Scientist: How does a binder cover a greasy helical patch when both acidic and basic side chains line its rim? That is the problem at this site on a ribbon-helix-helix domain-containing protein.

The target sequence, possibly one domain of the protein, is: MPGLKKRSVNLAGHATSVALEPEFWVVLETIAKERRISLAALIAELDSKRGESLLASFCRLSALAYAQGKGIAKRKKA

The starting design, a 67-residue minibinder with three helices, is: DTLEELLEKVTEAADQGDPGDAEEIKEILAALMKHANSLPASRRKLFVALVKALVKRFEEFLAKKKS

Predicted starting complex, target first:
């Protein structure tokens, strides 16, 4: 998969692989550092909030929302 | 609100590797780049880098479709 960087994170005791563009990883790491949590903890939080969205999609959306000054993306509907 | 819908469409297209309507995705990416001009400089740099990464993904996908 050209242009994507795959990273493994432990979600609820299971190794989960997430593939994102390197630029998105940089922003997610920035968010985690700002919130004083690990990247894995941030991904777990996003996983719990994504609802029907795919995890990678919600991670990208969250990075974009942060970059425009809005913080982590909110679920659109319960 | 409308911006959030555009972001959702582009991120879903990137995850699926299928932009759907190529003209629509191109318009969305252009609108996002225009929106970047309204951001503070520190945020603008981050936002532009993310949008450019998506543009590159989209262009690579279209090149594969044509070949």
């Amino acid at each position: 998969m050209p242009g994507l960087k795959k990273r493994s994170v432990n979600l609820a005791g299971h190794a989960t692989s997430v593939a994102l563009e390197p630029e998105f990883w940089v922003v997610l790491e920035t968010i985690a550092k700002e919130r004083r949590i690990s990247l894995a903890a941030l991904i777990a939080e996003l996983d719990s909030k994504r609802g029907e969205s795919l995890l990678a999609s919600f991670c990208r959306l969250s990075a974009l929302a942060y970059a425009q000054g809005k913080g982590i993306a909110k679920r659109k509907k319960a | 609100d409308t911006l959030e819908e555009l972001l959702e469409k582009v991120t879903e297209a990137a995850d699926q590797g299928d932009p759907g309507d190529a003209e629509e995705i191109k318009e969305i990416l252009a609108a996002l780049m225009k929106h970047a001009n309204s951001l503070p400089a520190s945020r603008r740099k981050l936002f532009v880098a993310l949008v450019k990464a998506l543009v590159k993904r989209f262009e690579e996908f279209l090149a594969k479709k044509k070949s």

Colleague: Every verdict on binding comes from how a predicted interface scores, so structures and outcomes alike are computed, not measured. Binder helices 1 and 3 cover the target's F24, L61, L64 and A67, with its charged E21, E23 and R60 alongside. Each round mutates the current lead, the best binder so far.

Scientist: What comes of L7F in helix 1 with A53M in helix 3?

Colleague: A large predicted loss. L7 rests on target L64, and phenylalanine also reaches target F24 and L61, while M53 stays against target E21 and E23. However, binder E8 and A14 lose their contacts, suggesting that the added bulk displaces helix 1.

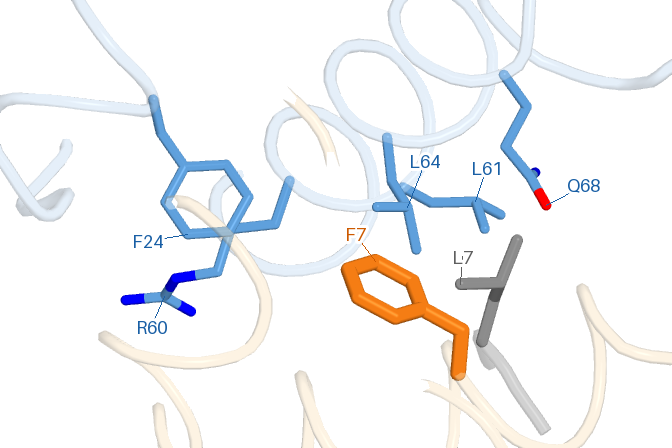
L7F near target F24, L61 and L64, with the old side chain gray, the new one orange and target residues blue. Only one of the repeated predictions is pictured each time, with dashes for its possible hydrogen bonds; the text follows the consensus of the predictions, so the two can differ.

Scientist: And L46Q, A53R and L54V, all in helix 3?

Colleague: That variant scores far below the current lead. Originally L46 touches target Y66, A53 target E21 and E23, and L54 target F24. The variant cannot be placed reliably, so its contacts are unknown, but giving up two leucines plausibly erodes the helix's nonpolar face.

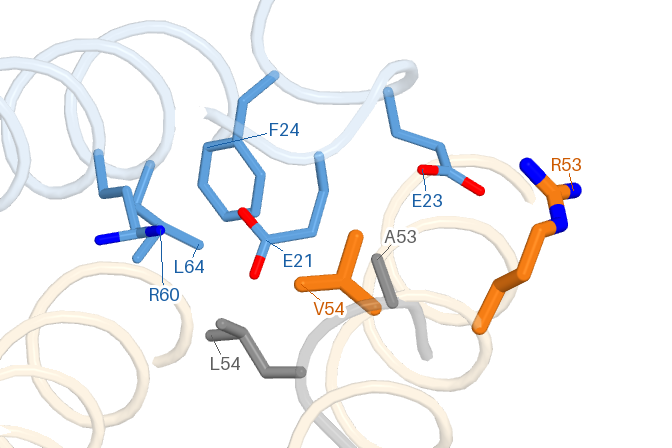
L54V and A53R overlaid on the earlier pose, near target E21, E23 and F24.

Scientist: How about L39N in a loop, with R43W and L50Y in helix 3?

Colleague: The modelled interface deteriorates sharply, leaving no dependable binding arrangement. In the current lead, L39 meets target Q68, R43 hydrogen-bonds to the backbone of target Y66, and L50 nestles among target E23, F24, V27, A63 and L64. Tyrosine may be too large for that hollow, though any of the three could be responsible.

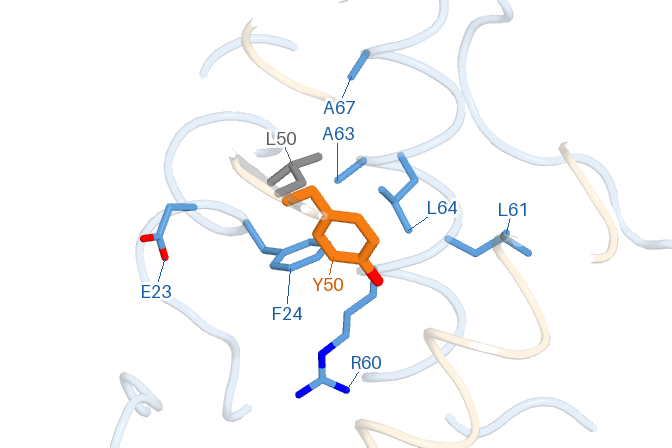
L50Y overlaid on the earlier pose, among target F24, A63 and L64.

Scientist: What does L39V do alongside E60I in helix 3?

Colleague: The predicted effect is neutral. Valine keeps leucine's contact with target Q68, so a smaller side chain seems adequate. Binder position 60 loses a glancing touch on target P2, and binder P40 now meets target G69.

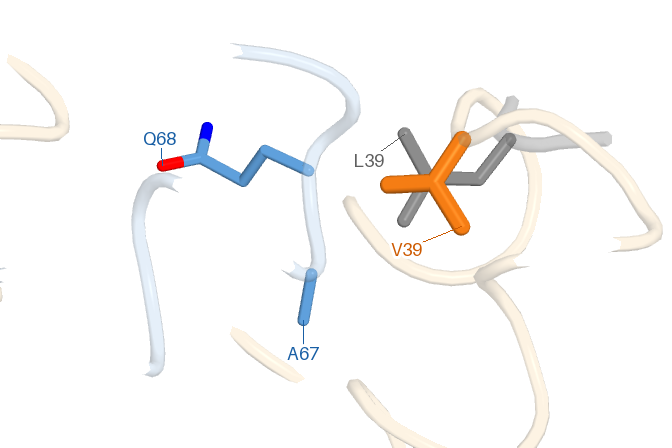
L39V beside target A67 and Q68.

Scientist: Suppose helix 1 takes L3Q and L7Q, and helix 3 takes V51A?

Colleague: The design scores about level. Position 3 lets go of target Q68, but Q7 hydrogen-bonds to it while still lying against target L64, glutamine offering both a carbon stem and a polar tip. Position 51 has no lasting contact either way.

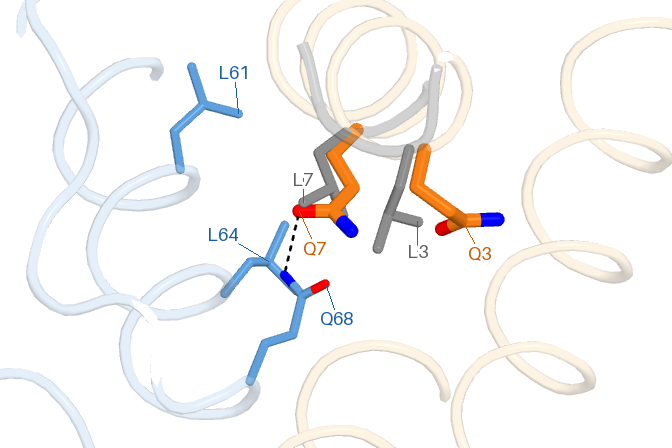
L7Q and L3Q with target L61, L64 and Q68.

Scientist: What about R43V and K64V in helix 3?

Colleague: Predicted binding hardly changes. V43 gives up the hydrogen bond to target Y66 and sits against target A67 and Q68, so that bond looks dispensable. Binder position 64 loses only a faint contact with target P2.

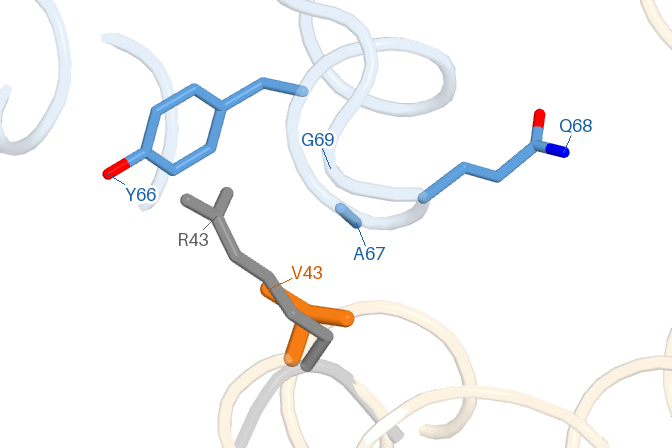
R43V near target Y66, A67 and Q68.

Scientist: And a round with L7V and V51L?

Colleague: Neither a predicted gain nor a loss, so the starting design remains the current lead. V7 still touches target L64, L51 now grazes it, and binder T11 picks up target S57. Position 7 apparently tolerates a smaller side chain.

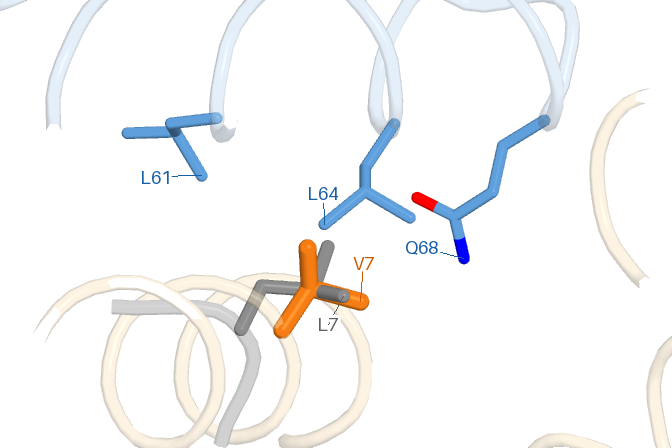
L7V with target L61, L64 and Q68.

Scientist: How do H35Y in helix 2 and P40S in the following loop fare?

Colleague: The modelled interface improves, and this becomes the current lead. Histidine only brushes target Q68, whereas the longer tyrosine lies against it and forms a hydrogen bond. Position 40 stays off the target, and binder R43 stops leaning on target Y66. Tyrosine is the likelier contributor, but the two mutations are not separated.

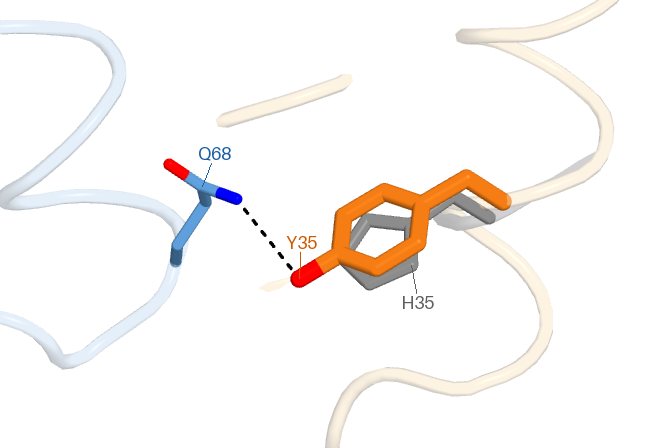
H35Y beside target Q68.

Scientist: What happens with A53R and R57Y in helix 3?

Colleague: The predicted effect is strongly negative. In the current lead, A53 sits close against target E21 and E23, and R57 forms a salt bridge with that E21. The variant has no trustworthy placement. Tyrosine cannot supply the charge, and arginine may not fit at 53 despite the acids nearby.

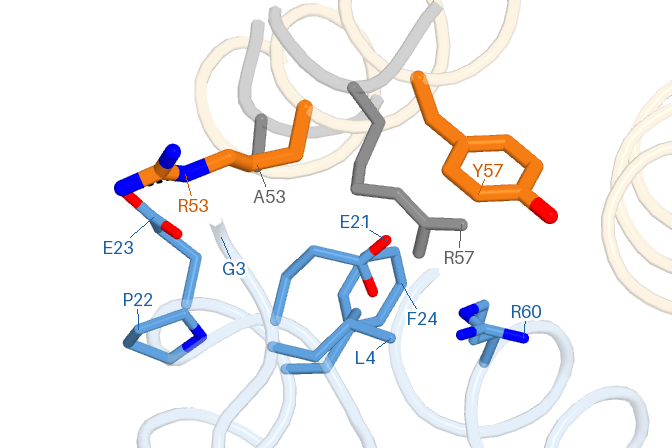
A53R and R57Y overlaid on the earlier pose, near target L4, E21 and E23.

Scientist: Then T11V in helix 1, with L46I?

Colleague: A predicted gain, and both are carried forward. Valine replaces threonine's hydroxyl with a methyl, keeping target R60 and L61 and adding target S57. I46 keeps target A67 but leaves target Y66. A nonpolar group may better suit the leucine and arginine stem facing position 11, though either mutation could matter.

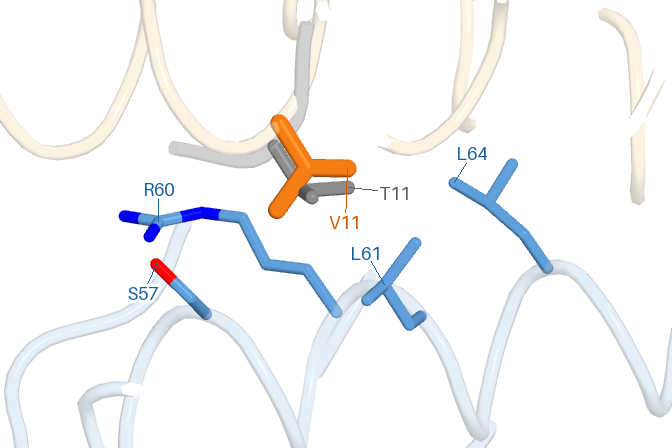
T11V with target S57, R60 and L61.

Scientist: What of E27R in helix 2, K56R in helix 3 and S67Q at the C-terminus?

Colleague: This is expected to be a stronger binder and becomes the current lead. K56 has no stable partner, but R56 makes a salt bridge with target E23, perhaps through arginine's longer reach and broader charged tip. Binder L39 leaves target Q68. R27 and Q67, like their predecessors, stay clear of the target, although the shift in overall charge could contribute.

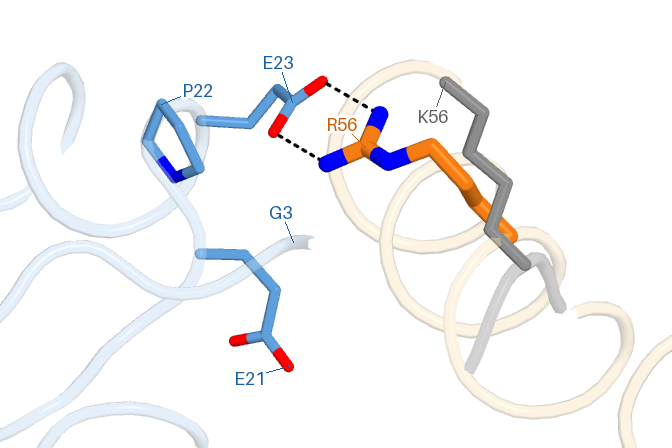
K56R near target E21 and E23.

Scientist: How does it respond to L50M, R56T and R57Q?

Colleague: The variant scores below the current lead. Methionine keeps leucine's neighbours, but T56 loses the bridge to target E23, and Q57 only skims target L4 and E21. Removing both positive charges from this acidic edge is the likeliest explanation.

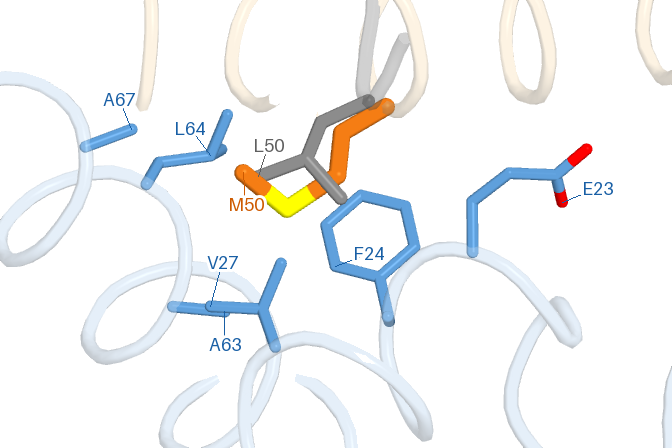
L50M among target F24, V27, A63 and L64.

Scientist: And E8S in helix 1, with R43Q and R57Y?

Colleague: Expect a much weaker binder. S8 loses the salt bridge that E8 now makes with target K76, and Q43 loosens arginine's contact with target A67 and G69. Y57 still meets target L4 but no longer pairs with target E21. Losing charge pairs on two helices probably adds up.

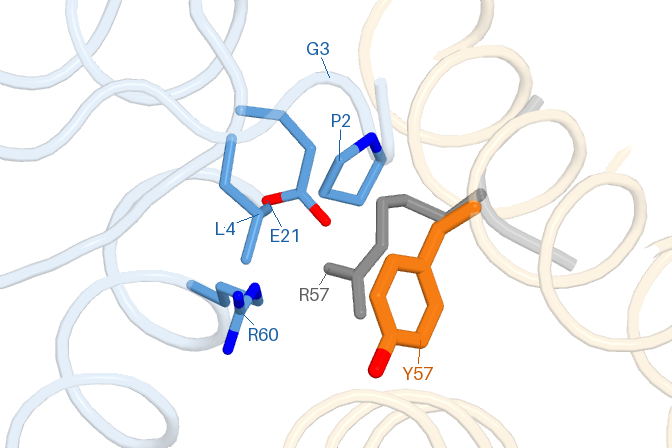
R57Y near target L4, E21 and R60.

Scientist: What follows from L54I with R57H?

Colleague: The modelled interface deteriorates. Isoleucine stays on target F24, and histidine keeps target L4 but offers target E21 a hydrogen bond in place of a salt bridge. A mostly neutral ring may be a poor substitute for arginine, though isoleucine's different branching could also matter.

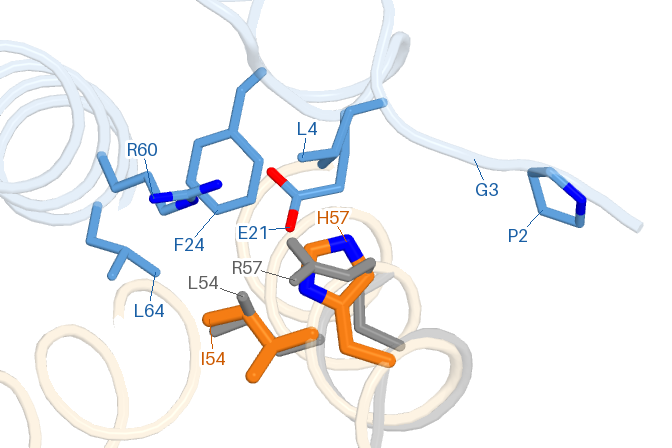
R57H and L54I with target L4, E21 and F24.

Scientist: Where does a round of R43M and R56K land?

Colleague: At a predicted loss. M43 retains target A67 and exchanges target G69 for Y66, while binder L39 regains target Q68. K56 loses the bridge to target E23 despite keeping its charge, hinting again that arginine's geometry counts.

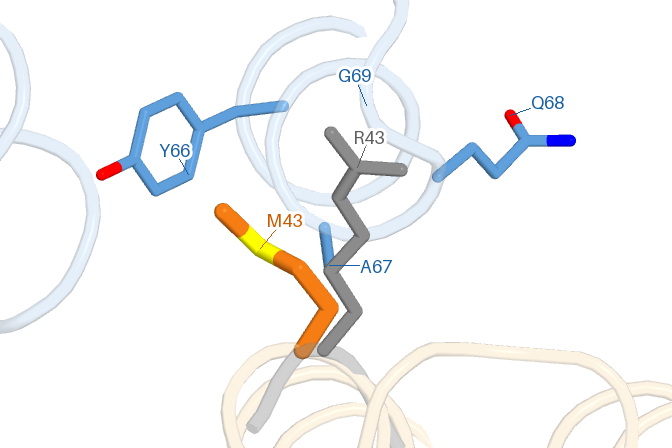
R43M beside target Y66, A67 and G69.

Scientist: What about V11G and L54F?

Colleague: That pair scores far below the current lead. Glycine abandons valine's contacts with target S57, R60 and L61, and tends to destabilize helices. F54 keeps target F24 and extends to target R60, so a cavity, crowding or both may be at work.

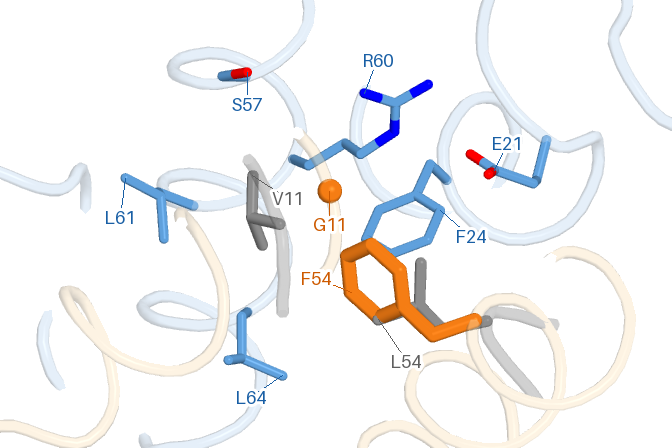
L54F and V11G with target F24, S57, R60 and L61.

Scientist: And G17E in a loop, with A49S in helix 3?

Colleague: The modelled interface holds steady, and the current lead stays. Position 17 remains off the target, and either residue at 49 just grazes target E23, consistent with peripheral roles.

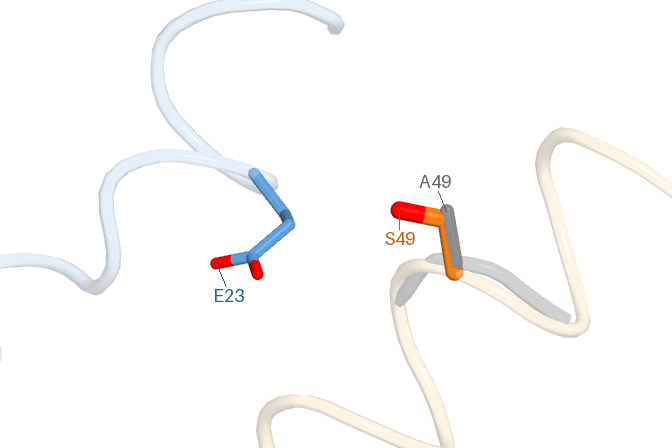
A49S near target E23.

Scientist: How do E8P and E60L turn out?

Colleague: Their predicted effect is negative. Proline keeps target L61 but cannot pair with target K76, and binder L7 slips off target L64, possibly because proline distorts helix 1. Binder position 60 loses light contacts with target P2 and G3, while binder L39 returns to target Q68.

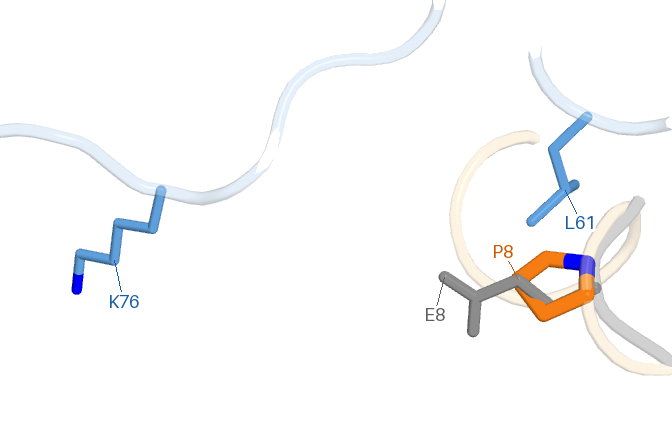
E8P with target L61 and K76.

Scientist: What do I46V and F47H do in helix 3?

Colleague: They are expected to give a weaker binder. V46 still touches target A67. H47 keeps target A67 and Q68 but loses phenylalanine's contact with target L64. It hydrogen-bonds to target Q68 while binder Y35 stops doing so, apparently sacrificing nonpolar packing just to exchange one bond for another.

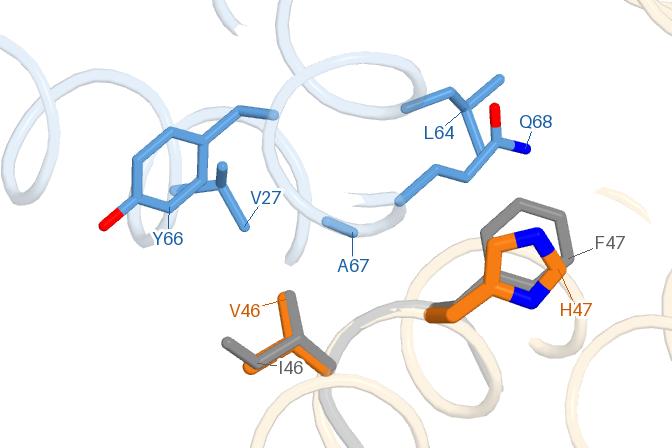
F47H and I46V near target L64, A67 and Q68.

Scientist: Which design comes out best overall?

Colleague: The one carrying T11V, E27R, H35Y, P40S, L46I, K56R and S67Q. It scores far above the start, and its interface is predicted with confidence.

Its sequence is: DTLEELLEKVVEAADQGDPGDAEEIKRILAALMKYANSLSASRRKIFVALVKALVRRFEEFLAKKKQ

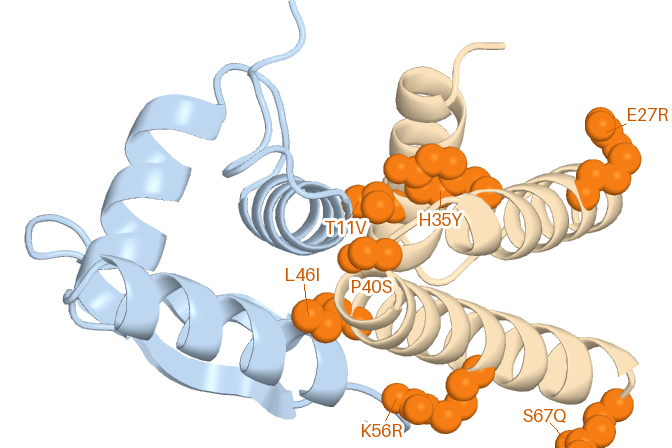
The final complex, with the target pale blue, the binder pale orange and side chains that differ from the start as orange spheres.

Scientist: So what does this target want from a binder?

Colleague: The predictions favor a nonpolar centre with matched charges around it, although mutations come in groups, so individual roles are inferred. Binder F47, L50 and L54 cover the target's F24, V27, L64 and A67, with I46 alongside, V11 against target L61 and a small alanine at 53. At the rim, the favored pairings are R56 with target E23, R57 with target E21, E8 with target K76 and D15 with target R60, plus a hydrogen bond from Y35 to target Q68.

The predictions disfavor designs that replace either of those arginines, remove the acid at 8, enlarge 53, put new aromatic rings at 7, 50 or 54, make 47 polar, or bring glycine or proline into the binding face of helix 1.